Biochemist: A tyrosine on a loop marks this site on the tail fiber assembly protein of Pantoea ananas.

The target sequence, possibly a single domain, is MNEGIYYSASENTFFFESLRESYIAGNYWPDDLKPVDYASYQKFALEKPAEGKIRAADKNGLPQWADMPLPTSEQYRQMADNEKAQLMVAAQQAISVGQTKLLMGRTLTDDERARLNAWMDYIDALTATDTGTAPDISWPEKPAS

The starting minibinder is SLTPEWRRAIYKALGDLDPEDAREAMEQLDEVLAQGKDGFPEWFEQFRERHPEAAEEVERRAR

Structural biologist: All the structures and outcomes here are computed, and only experiments could confirm them. Each design is compared with the reference, the best binder so far.

Biochemist: What comes of changing the binder's Arg8 to Phe and Leu17 to Arg? Arg8 has a salt bridge to target Glu11 and leans on that loop tyrosine, Tyr28. Leu17's backbone hydrogen-bonds to target Tyr41.

Structural biologist: The design is inferior by the score and has no reliable placement. Losing the charge pair may contribute, but either substitution could be responsible.

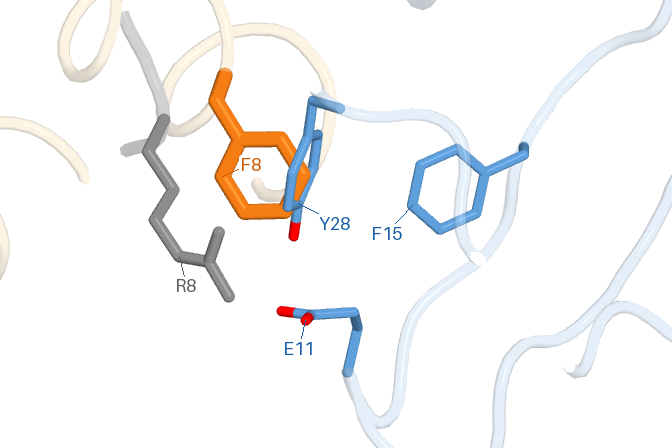
Arg8 to Phe is overlaid on the earlier pose, with the old side chain gray, the new one orange, and target Glu11, Phe15 and Tyr28 blue. Each close-up shows one of several predicted models, with close polar atoms joined by dashes; a bond that most other predictions lack is treated as absent in the text.

Biochemist: And Ala22 to Glu with Met26 to Leu, in helix 2? Ala22 touches target Phe16, while Met26 lies against target Leu19, Ser22 and Tyr23.

Structural biologist: By the score this is inferior, and its docking is uncertain. A carboxylate may suit the nonpolar ring poorly, or branched leucine may fit worse than flexible methionine.

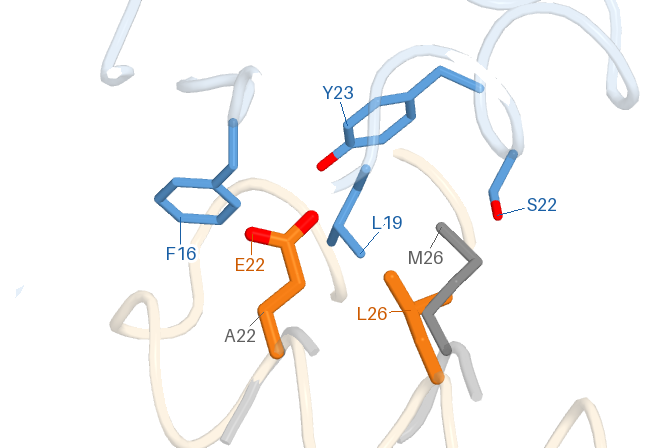
Met26 to Leu and Ala22 to Glu are overlaid on the earlier pose near target Phe16, Leu19, Ser22 and Tyr23.

Biochemist: What about Met26 to Lys alone, against those same three target residues?

Structural biologist: It comes out inferior, without a dependable pose. That largely nonpolar patch probably disfavors a charge.

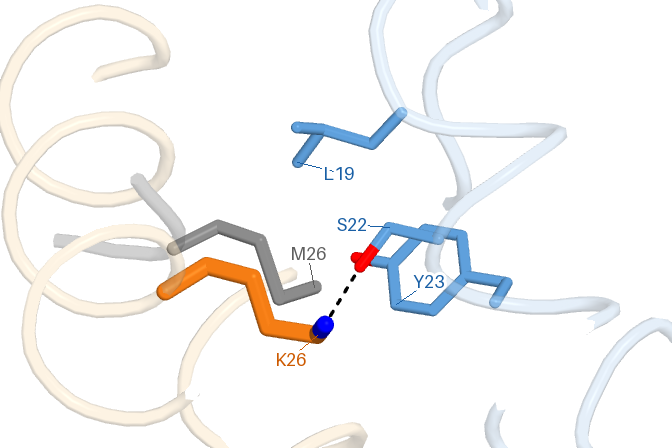
Met26 to Lys appears beside target Leu19, Ser22 and Tyr23.

Biochemist: Binder Arg23, in helix 2, rests on target Leu19. How does Arg23 to Met fare?

Structural biologist: It is about level, so the reference stays. Methionine keeps the contact, suggesting that arginine's charge is dispensable there. Elsewhere, binder Lys12 loses its salt bridge to target Glu11.

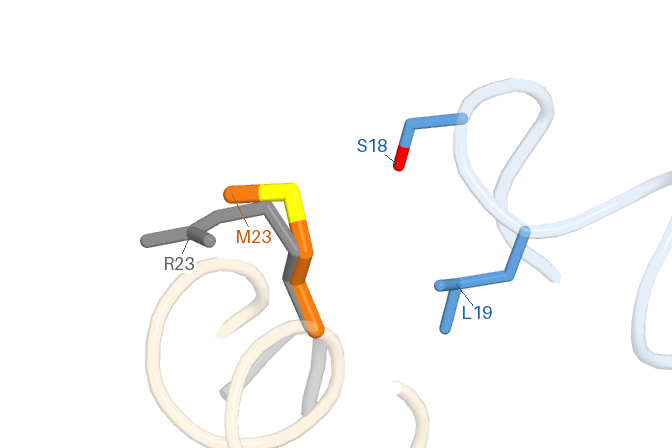
Arg23 to Met is shown with target Ser18 and Leu19.

Biochemist: And Pro19 to Ile? The proline begins helix 2, touching target Phe16 and Tyr41.

Structural biologist: That is far superior by the score and becomes the reference. Ile19 keeps both contacts, reaches target Ile5 and makes a backbone hydrogen bond to target Tyr41. Binder Gly15 loses its bond to that tyrosine, while binder Tyr11 gains one to target Ser22's backbone. Isoleucine probably fills this hydrophobic patch better, and it has the backbone NH that proline lacks.

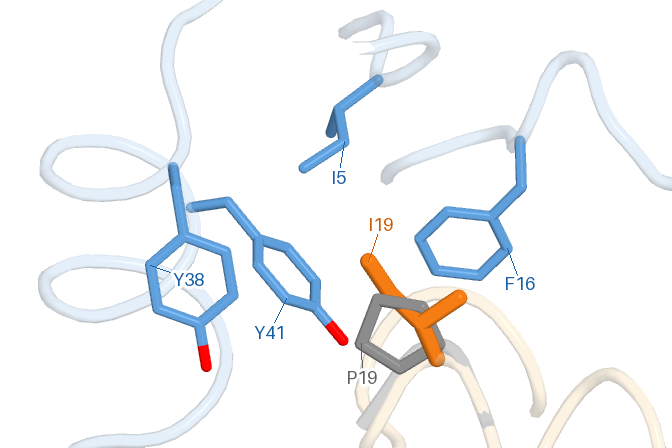
Pro19 to Ile sits among target Ile5, Phe16, Tyr38 and Tyr41.

Biochemist: Take Tyr11 to Phe, Leu14 to Val and Arg23 to Phe. Besides that hydrogen bond, Tyr11 in helix 1 contacts target Tyr23, Gly26 and Tyr28. Leu14 grazes target Phe16, and Arg23 meets target Leu19.

Structural biologist: The combination is far inferior, with no convincing placement. It removes a hydroxyl, shortens one side chain and adds a rigid ring, and those effects cannot be separated.

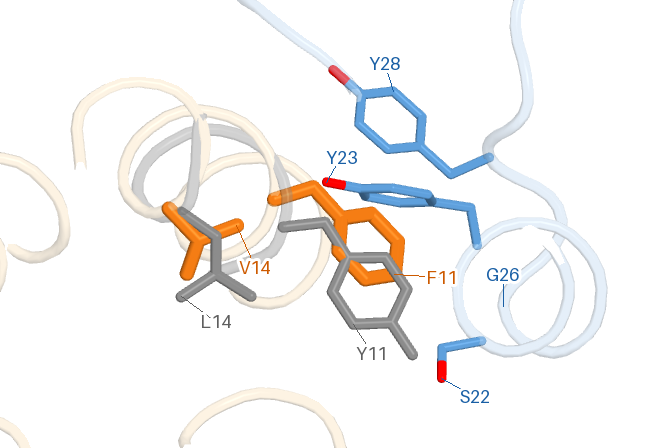
Tyr11 to Phe and Leu14 to Val appear with target Ser22, Tyr23, Gly26 and Tyr28.

Biochemist: What of Tyr11 to Met, at that same patch, with Asp18 to Pro? Asp18, in the binder's loop, only brushes target Tyr38, Tyr41 and Leu46.

Structural biologist: This pair is superior, and both carry forward. Met11 retains the three packing contacts without the hydrogen bond, and Pro18 settles against target Leu46. Proline may also stiffen the loop, though neither substitution is isolated.

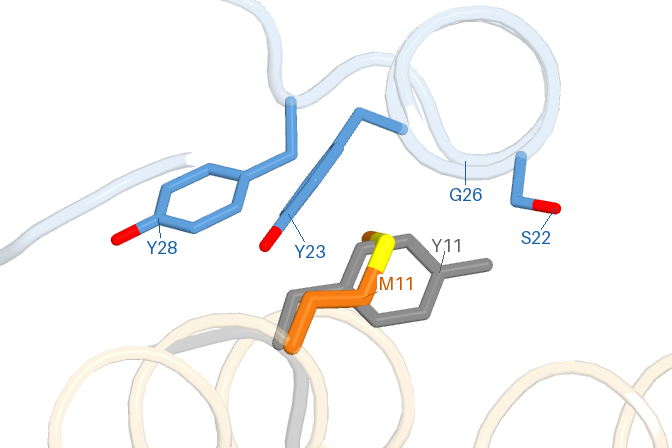
Tyr11 to Met faces target Ser22, Tyr23, Gly26 and Tyr28.

Biochemist: Consider Gly15 to Tyr, Leu17 to Tyr and Ile19 to Leu. Gly15 skims target Thr13, Phe14, Phe16, Tyr41 and Ala45. The other two bond to target Tyr41 through their backbones, and Ile19 covers its hydrophobic patch.

Structural biologist: The result is far inferior, its pose unresolved. I suspect tyrosine has no room where glycine approaches so closely, but the other substitutions may matter too.

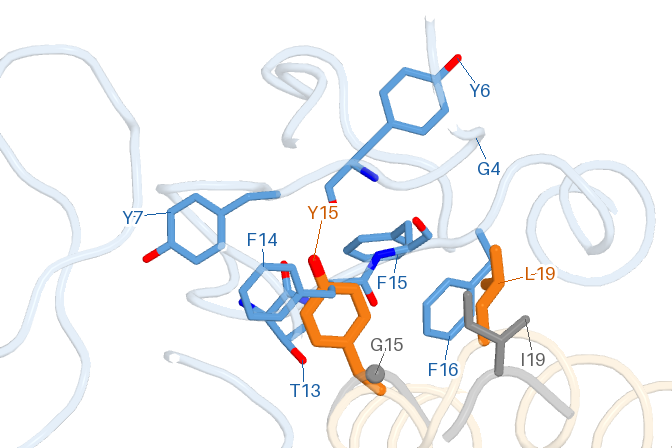
Gly15 to Tyr and Ile19 to Leu are overlaid on the earlier pose near target Thr13, Phe14, Phe15 and Phe16.

Biochemist: And Asp38 to Glu, in helix 3, where there is no lasting target contact?

Structural biologist: The score is essentially unchanged, and Asp38 stays. Glutamate keeps the charge and likewise finds no steady partner on the target.

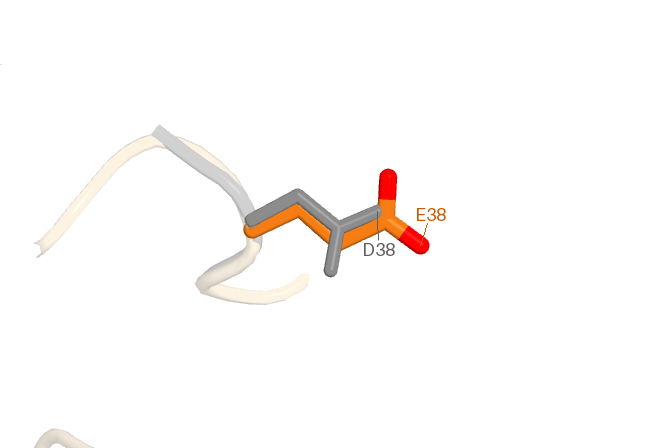
Asp38 to Glu is shown with no target residue close enough to draw.

Biochemist: How about Arg7 to Lys, Leu14 to Asp and Met26 to Asp? Arg7 touches target Gly26, Leu14 grazes target Phe16, and Met26 covers the patch around target Leu19.

Structural biologist: Far inferior by the score, with no trustworthy docking. Burying two carboxylates against nonpolar surface is a plausible cost, although the lysine cannot be cleared.

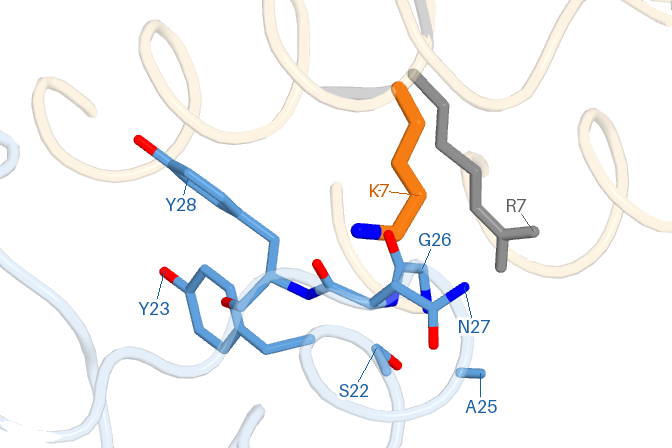
Arg7 to Lys is overlaid on the earlier pose near target Ala25, Gly26, Asn27 and Tyr28.

Biochemist: What does Ala22 to Val do alone, where alanine meets target Phe16?

Structural biologist: That design is far inferior and cannot be placed with confidence. Space there is probably tight, which also fits the earlier glutamate, and valine is less comfortable in helices.

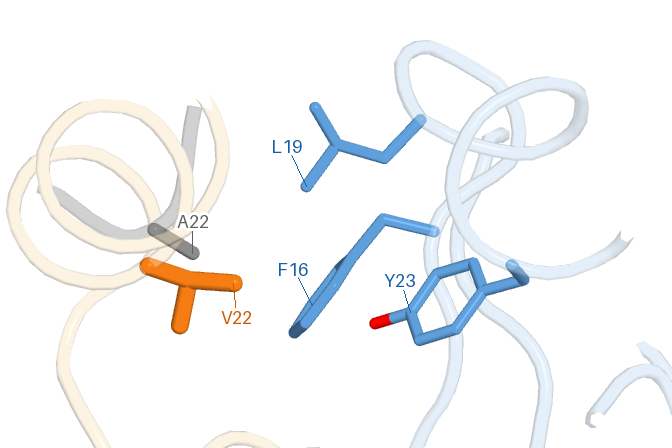
Ala22 to Val lies beside target Phe16, Leu19 and Tyr23.

Biochemist: Now Arg7 to Pro, Lys12 to Glu and Ile19 to Met? Arg7 meets target Gly26, and Ile19 target Ile5, Phe16 and Tyr41. Lys12 pairs with target Glu11, touches target Tyr28 and bonds through its backbone to target Thr13.

Structural biologist: Together they are far inferior, leaving no clear pose. Proline may disturb helix 1, glutamate may repel target Glu11, and methionine may fit less snugly than isoleucine.

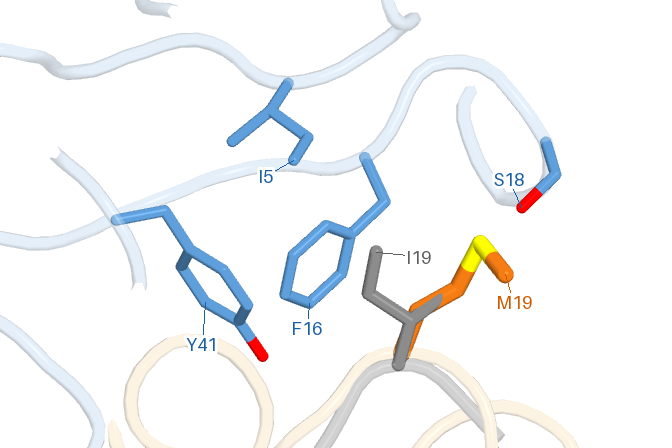
Ile19 to Met is overlaid on the earlier pose among target Ile5, Phe16, Ser18 and Tyr41.

Biochemist: And Arg8 to Lys with Asp16 to Glu? In the reference, Arg8 rests on target Tyr28, and Asp16 forms a salt bridge with target Arg55.

Structural biologist: This is inferior by the score. Both interactions survive, and Glu16 adds packing against target Arg55, so the contacts don't explain the decline.

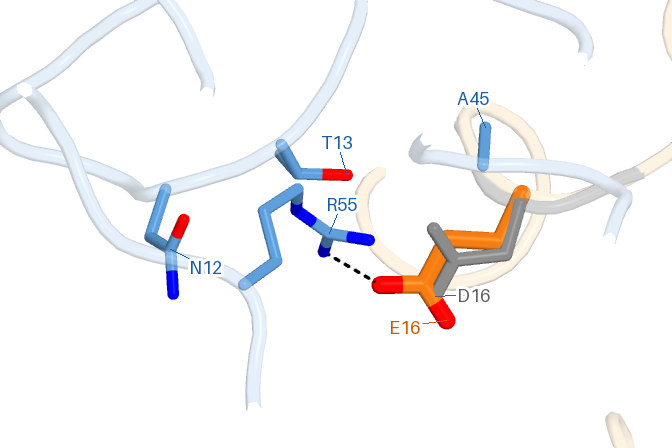
Asp16 to Glu appears with target Asn12, Thr13, Ala45 and Arg55.

Biochemist: What about Leu33 to Ala in helix 2, Trp43 to Phe in helix 3 and Arg63 to Ala at the terminus? None consistently touches the target.

Structural biologist: The trio is superior and joins the reference. The new residues also lack steady target contacts. An effect on the binder's own fold is possible, but that is conjecture.

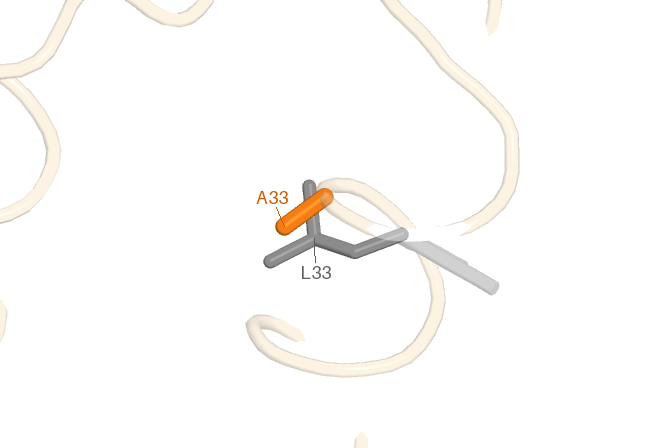
Leu33 to Ala is shown with no target residue in drawing range.

Biochemist: Then Arg7 to Leu, Gly15 to Gln and Asp30 to Asn? Arg7 contacts target Gly26, Gly15 skims the strand around target Phe14, and Asp30 hydrogen-bonds to target Ser22.

Structural biologist: By the score it is far inferior, and the binder docks differently. Leu7 now meets target Ile5, Tyr38 and Tyr41, and Gln15 target Ser18. Asn30 hydrogen-bonds to the target's Thr13, Tyr41 and Phe14 backbone. Crowding at binder position 15 might explain the shift, as with tyrosine there.

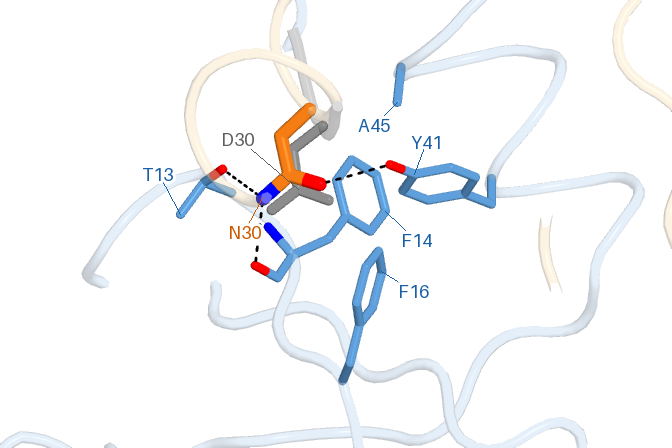
Asp30 to Asn is shown near target Thr13, Phe14 and Tyr41, with the old binder overlaid on the new pose.

Biochemist: And Met11 to Leu with Lys12 to Tyr? Met11 touches target Tyr23, Gly26 and Tyr28, while Lys12 engages target Glu11, Thr13 and Tyr28.

Structural biologist: It roughly ties with the reference and is not kept. The salt bridge to target Glu11 disappears while the other contacts persist, suggesting that this charge pair is replaceable.

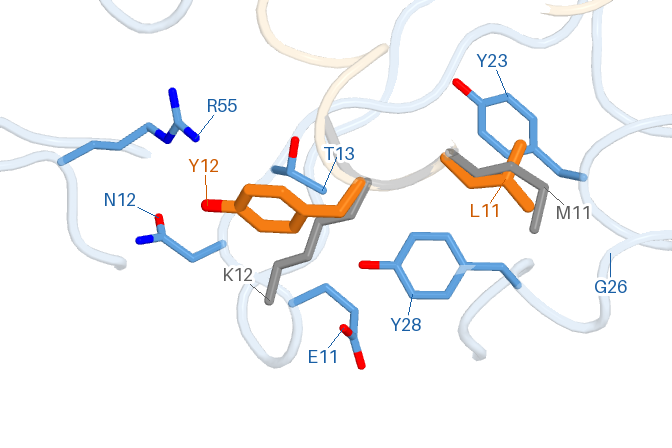
Lys12 to Tyr and Met11 to Leu appear with target Glu11, Thr13, Tyr23, Gly26 and Tyr28.

Biochemist: Which design is best overall?

Structural biologist: The one combining Tyr11 to Met, Asp18 to Pro, Pro19 to Ile, Leu33 to Ala, Trp43 to Phe and Arg63 to Ala. It is far superior to the start by the score, with a confidently predicted interface.

Its sequence is SLTPEWRRAIMKALGDLPIEDAREAMEQLDEVAAQGKDGFPEFFEQFRERHPEAAEEVERRAA

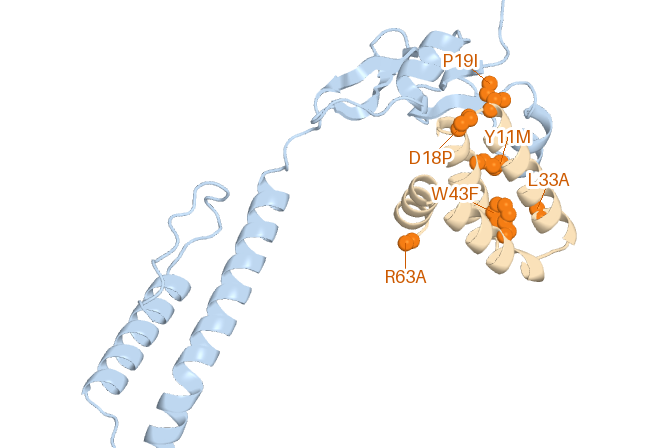
The final complex shows the target in pale blue, the binder in pale orange and the substituted side chains as orange spheres.

Biochemist: So what does this target want from a binder?

Structural biologist: The predictions favor closely fitted nonpolar side chains. The clearest is Ile19 against target Ile5, Phe16 and Tyr41, alongside small Ala22 and flexible Met26. Met11, or perhaps leucine, suits target Tyr23 and Tyr28, and Pro18 suits target Leu46, though that evidence comes from paired substitutions. Around them, Asp16 pairs with target Arg55, Asp30 bonds to target Ser22, and the binder's backbone bonds to target Thr13 and Tyr41. The predictions argue against extra bulk at binder position 22 and charge at 26, and less certainly against enlarging Gly15 or replacing Ile19.